# A minibinder against the helical face of a Pallidibacillus glutaredoxin

The chemical problem at this site was how to cover exposed hydrocarbon while accommodating the charged and polar groups around it. The target, a glutaredoxin family protein from Pallidibacillus, presented a largely helical surface on which leucine, valine and isoleucine lay among glutamates, lysines and small hydroxyl-bearing side chains. Burying nonpolar groups generally pays, whereas taking water away from their polar neighbors has a cost unless the binder offers something in return.

Target sequence: MVELILYAREGCHLCEEAELQLKVLQTSFPFNVKQIDIETDDQLNLKYGLSIPVIEYKGQVIQEGKIDTGKLILILQKIMEDNGCTI

Starting binder, a minibinder of 94 residues: QKVNKGWSYEPLVRSKRPIKVTVLEIEVEKLSDTTAKVTVELTLSSDSAEETKTVTEEGYFANPNTVFVFIEDLELEDKNGPDEVTVAMALKRQ

A model of the two together, with the target as the first chain:
Amino acid sequence: MVELILYAREGCHLCEEAELQLKVLQTSFPFNVKQIDIETDDQLNLKYGLSIPVIEYKGQVIQEGKIDTGKLILILQKIMEDNGCTI
Amino acid sequence: QKVNKGWSYEPLVRSKRPIKVTVLEIEVEKLSDTTAKVTVELTLSSDSAEETKTVTEEGYFANPNTVFVFIEDLELEDKNGPDEVTVAMALKRQ
């Protein structure tokens, strides 16, 4: 199963938008989301604190900040194709 | 499953207080192979207030029969002040 990692924190409006975007996209794309609160780790906060929300796939940042839904869909289509998933 | 003008939908709603979203009308106008102009008439309801609004947003095709739309900057004014509402939908052609 494809897994995306969402780096976020509480009180982040853009993070809440990303969460909702990922939830609605899951109705069409078979992926799981692991959400990580960067406030629980000083190194994550230093790394991503000015970039959240950050969406990672297999260790690579695929989007950050204000999520571009159109681009995210194109990336997800490629990920699904690479994993032999039919959409 | 709810359907309007041949589009099935299930609204996903984010708000700090419980707000029910009822979709009254959906119009989808294709702009390109990947984008659409989506017009939605919807009613926002809480335990103390109700408003009907029409909004137009850019939608994004996953395929010719599926359009994602995200509606931001909605507010429902009630006795406790404005409640911000975000609505997301996958519109699927029947």

All structures and binding outcomes described here were estimated computationally, and none was measured.

In the starting model, the binder laid several strands across the target's helices. Strand 3 carried L12 and R14, strand 6 carried Y60 and A62, strand 7 carried F68 and F70, and strand 9 carried T86, A88 and K92. From a loop, binder E72 reached target K66. Each mutant was built on the current lead, meaning the best design up to that point, and was judged against it.

## Around target V24

Putting L12Y into the binder left its predicted affinity about where it was. On strand 3, the leucine had rested against target K23 and V24, and the tyrosine kept both while extending to target L20. The larger ring covered more of the helix without an evident return, so the starting design remained the current lead.

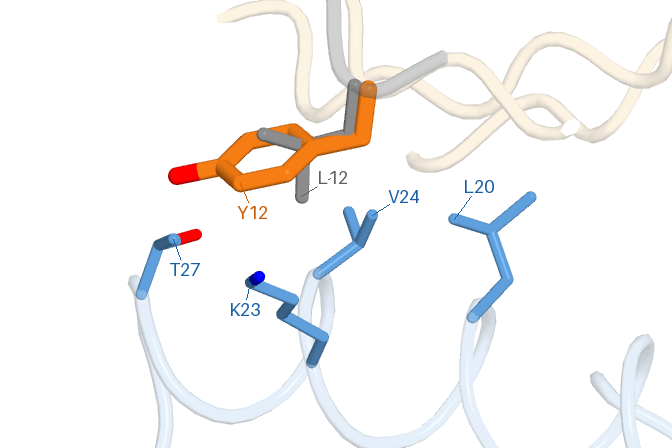
Binder mutation L12Y beside target L20, K23, V24 and T27, with the old side chain in gray, the new one in orange and target residues in blue. In every panel, a dashed line is a polar contact in that particular model; the text follows the consensus of the predictions, so the two can differ.

The computed effect of F68E was neutral for binding. The phenylalanine on strand 7 had nestled among target V24, L25, S28, F29 and I73. Glutamate kept the packing against L25 and I73, gave up V24 and F29, and formed a hydrogen bond to S28, while binder K92 gained packing against target T27. An acid would usually be a costly substitute in such nonpolar surroundings, so the bond to the serine may have offset some of the loss. The mutation was not kept.

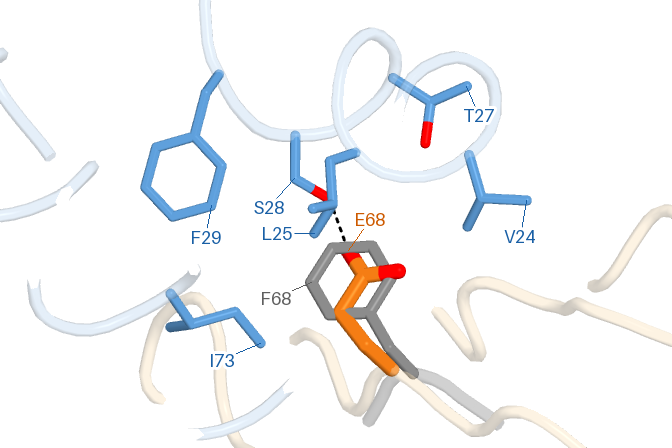
Binder mutation F68E among target V24, L25, T27, S28, F29 and I73.

## Strands 7 and 9 across the helical face

For T86L, predicted affinity went up. The threonine on strand 9 had leaned on target L20, whereas leucine lay against target E16 and E17. Elsewhere, binder R14 gained a salt bridge to target E19, and binder E84 a hydrogen bond to target H13. Leucine beside glutamates is less odd than it sounds, since each carboxylate sits on a stalk of methylene groups that can be packed against. The benefit may have come from that packing, from the new polar contacts nearby, or from both. The T86L mutant became the current lead.

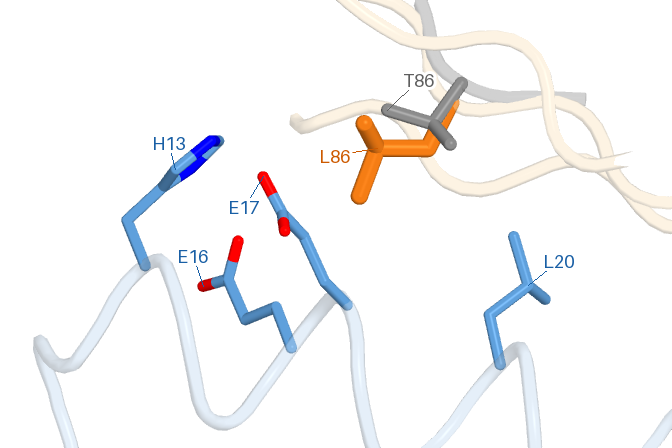
Binder mutation T86L with target H13, E16, E17 and L20.

The modelled grip of the A88W mutant on the target loosened drastically. Alanine, also on strand 9, had fitted against target L20 and V24. Tryptophan kept L20 but left V24 for target E17 and Q21. Although binder Y60 picked up target I73, the salt bridge from binder R14 to target E19 disappeared, as did the hydrogen bond from binder E84 to target H13 and the contact of binder F70 with target L20. The likely reading is that strand and helix lay too close here to admit an indole without disturbing the neighbors. Alanine stayed.

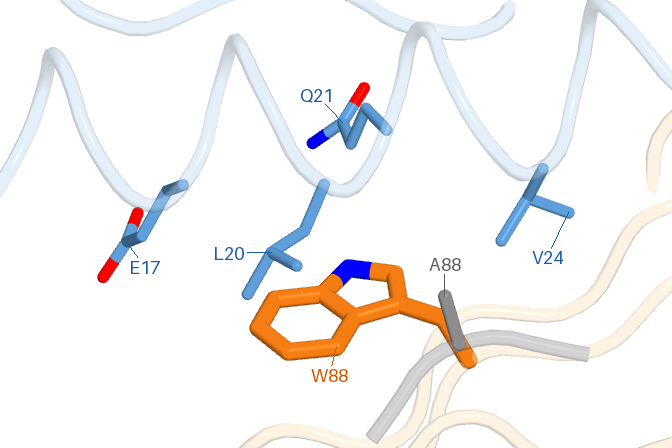
Binder mutation A88W against target E17, L20, Q21 and V24.

With F70M introduced, the predicted affinity held steady. In the current lead, this strand 7 phenylalanine touched target E17, L20 and Q21, and methionine retained only Q21. At the same time, binder L12 and L86 both came into contact with target L20. Those neighbors may have made up for the missing ring, but there was no net gain, and F70 was retained.

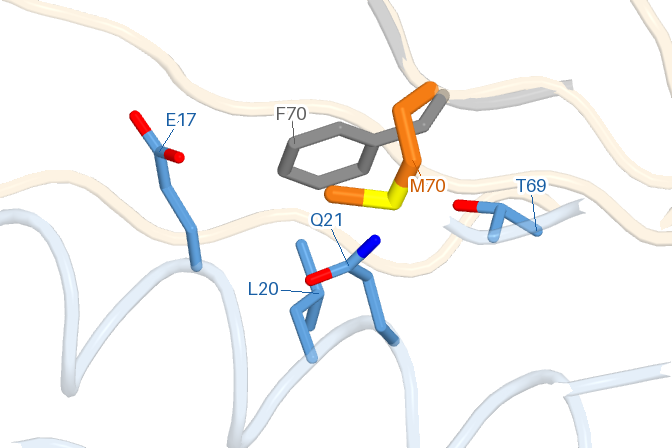
Binder mutation F70M near target E17, L20, Q21 and T69.

In predicted binding, the L86N mutant underperformed the current lead. Leucine's packing against target E16 and E17 was gone, and asparagine only grazed target H13 and L20. Binder F70 also changed partners, leaving target E17 and L20 for V24 and T69. Asparagine is branched much like leucine but ends in a polar amide, which suggests that nonpolar surface mattered here and that the amide found too little to replace it. Leucine was kept.

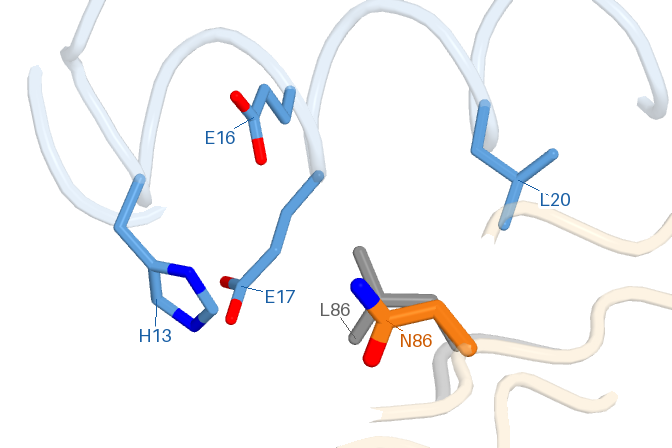
Binder mutation L86N with target H13, E16, E17 and L20.

When F68H went into the binder, its predicted affinity rose. Histidine preserved the phenylalanine's packing against target V24, L25, S28 and I73, let go of F29, and added a hydrogen bond to S28. Meanwhile, target L20 gained a contact with binder L12 and lost its contact with binder F70.

The comparison with glutamate was instructive, although that mutant had been made before T86L. Phenylalanine had offered broad packing without the hydrogen bond, and glutamate the hydrogen bond with reduced packing. An imidazole, flat and aromatic but with polar nitrogens, plausibly did better by supplying both. The current lead now carried T86L+F68H.

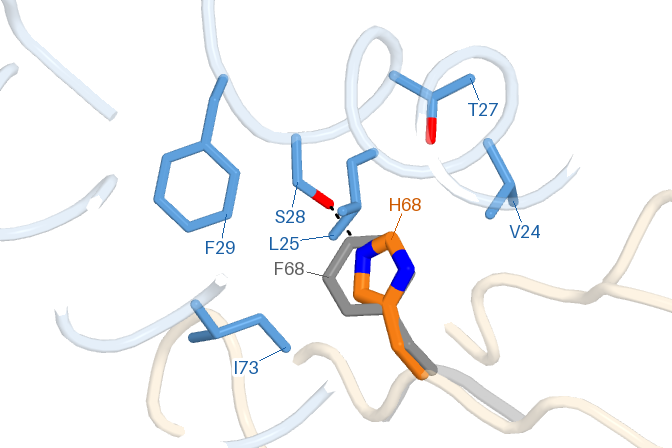
Binder mutation F68H among target V24, L25, T27, S28, F29 and I73.

The effect of L86F was computed to be unfavorable for binding. In the current lead, leucine sat against target H13 and E17, while the phenylalanine lay farther along the helix, on E17, L20 and Q21. Binder F70 lost target E17 and gained T69, and binder R14 lost its salt bridge to target E19. The new ring may have intruded on surface already served by F70. With threonine, asparagine and phenylalanine all behind leucine, the position seemed to prefer a medium-sized aliphatic group, and L86 stayed.

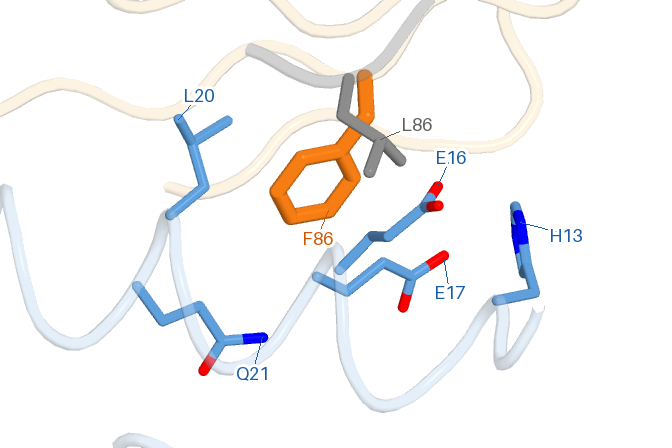
Binder mutation L86F beside target H13, E16, E17, L20 and Q21.

## Binder loops and the edge of strand 9

For T34K, predicted affinity came out flat. This loop threonine had made no lasting contact with the target, and the longer lysine reached target L74. A flexible side chain at the margin probably buries too little to repay its lost freedom, which would explain why the added contact made no clear difference. The mutation was not carried forward.

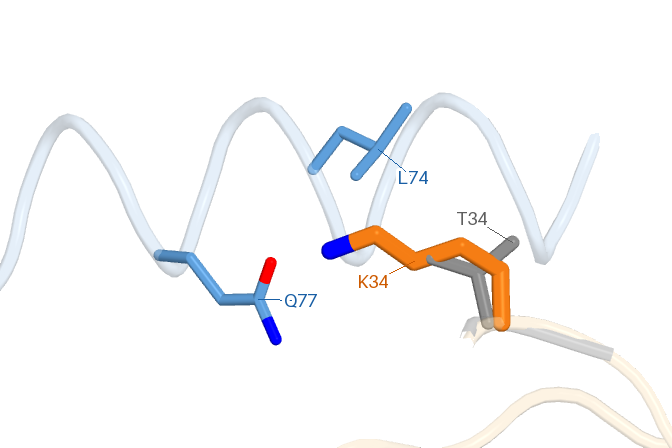
Binder mutation T34K near target L74 and Q77.

The modelled grip of the E72D mutant neither tightened nor loosened. The loop glutamate had occupied a mixed electrostatic setting, forming a salt bridge with target K66 while lying near the negative charge of target E17. Aspartate, shorter by a methylene, preserved both the attraction and the potential repulsion. The balance apparently changed little, and E72 remained.

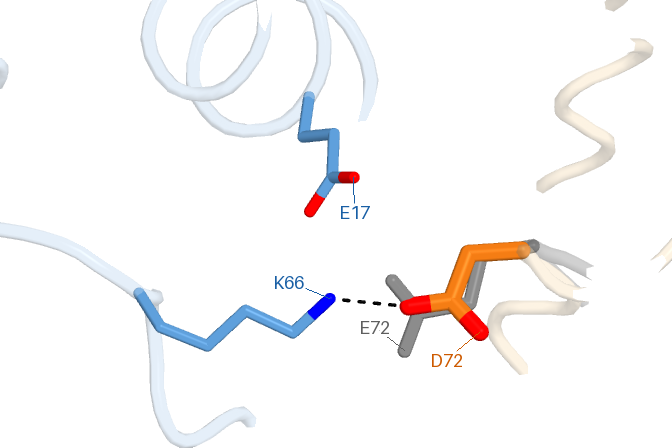
Binder mutation E72D with target E17 and K66.

With E84S introduced, the expected affinity was essentially unchanged. Binder E84 had formed a hydrogen bond to target H13 when T86L first came in, but in the current lead it only brushed that histidine. Serine made no persistent contact at all. There was evidently little left to lose by shortening the side chain, and the current lead stood.

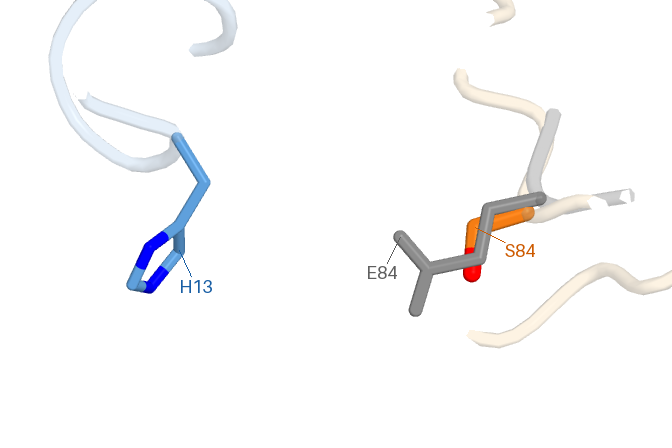
Binder mutation E84S near target H13.

## Strands 3 and 6

The predicted binding of the L12V mutant paralleled that of the current lead. Valine reached the same target residues as leucine, namely L20, K23 and V24, and binder F70 regained contact with target L20. Together with the earlier tyrosine, this suggested a forgiving position where side chains of quite different sizes could supply enough nonpolar surface. Leucine was left in place.

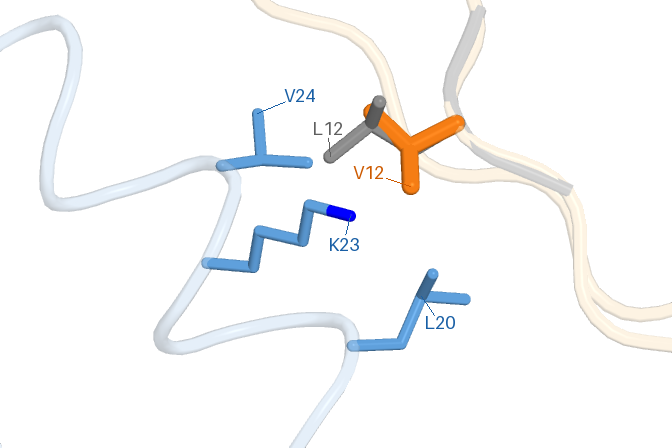
Binder mutation L12V against target L20, K23 and V24.

Putting F61Y into the binder made no clear difference to its computed affinity. The phenylalanine on strand 6 had only skimmed target I73 and Q77, and tyrosine did the same. Its added hydroxyl found no hydrogen-bonding partner on the target, consistent with this strand engaging mainly through binder Y60 and A62 on either side. The mutation was not adopted.

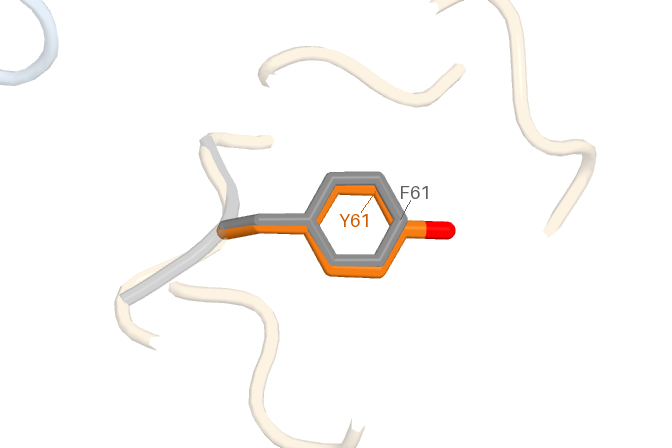
Binder mutation F61Y, with no target residue close enough to be drawn.

## The polar rim near target H13, E17 and K66

For E72Q, predicted affinity stayed level. Glutamine replaced the salt bridge to target K66 with a hydrogen bond and removed the like-charge pairing with target E17. Giving up some attraction while relieving a repulsion may have amounted to an even trade. The current lead kept its glutamate.

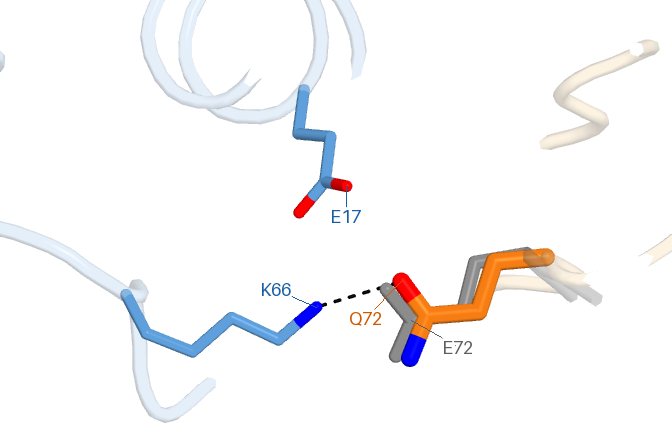
Binder mutation E72Q with target E17 and K66.

The E84I mutant was modelled to grip the target about as firmly as the current lead did. Like the glutamate, isoleucine made only glancing contact with target H13, although binder F70 picked up target L20. Acidic, small polar and branched nonpolar side chains had now performed alike at position 84, presumably because none engaged the target closely in this background. E84 was retained.

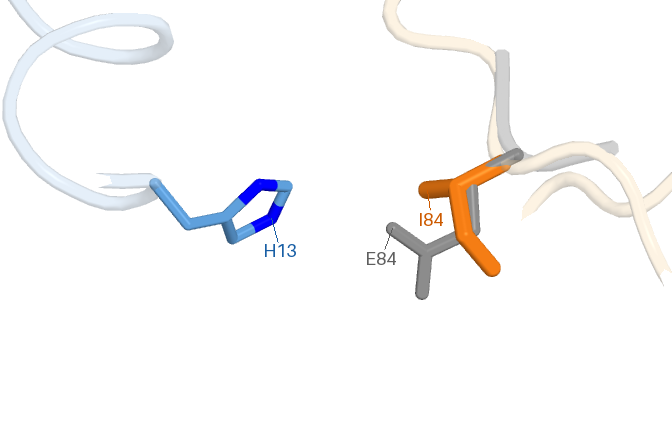
Binder mutation E84I near target H13.

With K16R introduced into the binder, computed affinity held steady. Neither the original lysine nor the arginine made a sustained contact with the target from this loop. The swap conserved the positive charge and gave the guanidinium no stable partner across the interface, so there was little reason for a change, and lysine stayed.

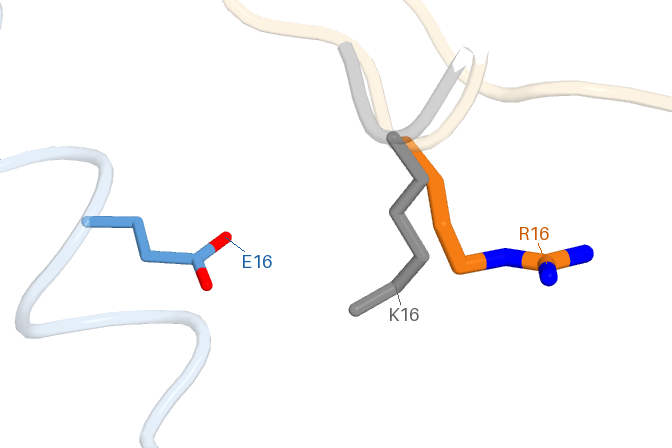
Binder mutation K16R with target E16.

The E72A mutant roughly matched the current lead in predicted binding. Alanine abolished the salt bridge to target K66 and removed the negative charge beside target E17, which it scarcely reached. Elsewhere, binder F70 gained target L20 and binder L86 gained target E16. Since aspartate, glutamine and alanine all fared about as well as glutamate, the salt bridge probably brought little net benefit so close to another acid. The mutation was not kept.

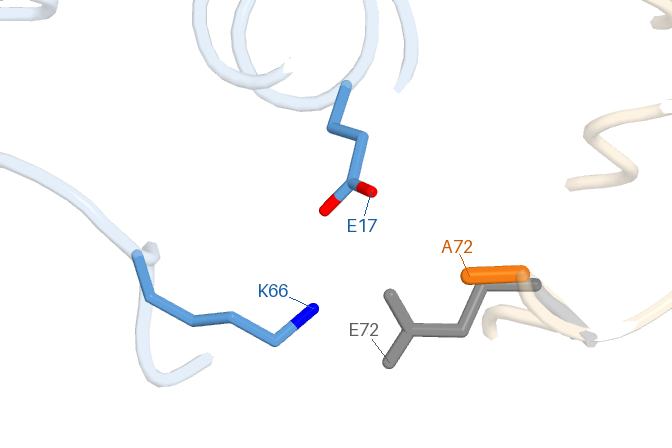
Binder mutation E72A with target E17 and K66.

## The whole interface

The best design was T86L+F68H. Its predicted binding was far better than that of the starting binder, and its interface was modelled with confidence.

Final binder sequence: QKVNKGWSYEPLVRSKRPIKVTVLEIEVEKLSDTTAKVTVELTLSSDSAEETKTVTEEGYFANPNTVHVFIEDLELEDKNGPDEVLVAMALKRQ

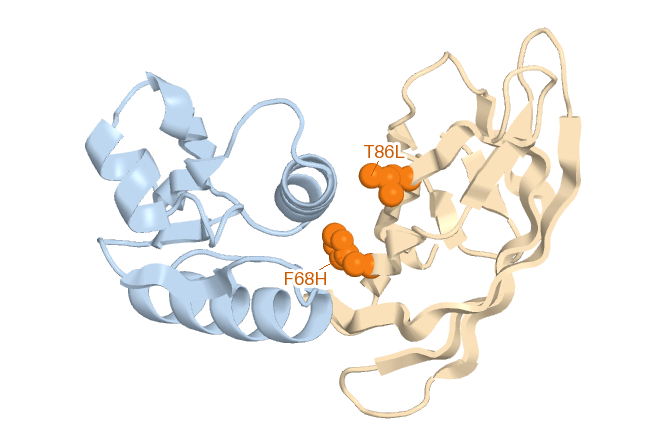
The whole final complex, with the target in pale blue, the binder in pale orange and the side chains changed by T86L+F68H as orange spheres.

The predictions favored a binder whose strands lay closely over target L20 and V24, with the choice of side chain mattering most at binder positions 68, 86 and 88. Position 68 did best with histidine, a ring able to pack among target V24, L25 and I73 while hydrogen bonding to S28. Position 86 did best with leucine, a medium-sized aliphatic group against target H13 and E17. Position 88 favored a small alanine directly over target L20 and V24, though tryptophan was the only alternative tried.

Around these, binder L12 and F70 supplied packing and tolerated the other largely nonpolar side chains tested. Binder R14 paired with target E19, binder Y60 covered target T69 and G70, and the backbone of binder A62 hydrogen bonded to target Q77, while binder K92 did so to the backbone of target T27. These last four positions were never mutated, so their individual worth remained unknown.

The things to avoid, by these predictions, were great bulk at binder position 88 and either a short polar side chain or an aromatic ring at 86. Mutations at the peripheral binder positions 16, 34, 61, 72 and 84 changed little, even when they added a contact or removed a salt bridge. What the models favored was a side chain sized to the available space, with polarity placed where it could find a partner while preserving most of the packing.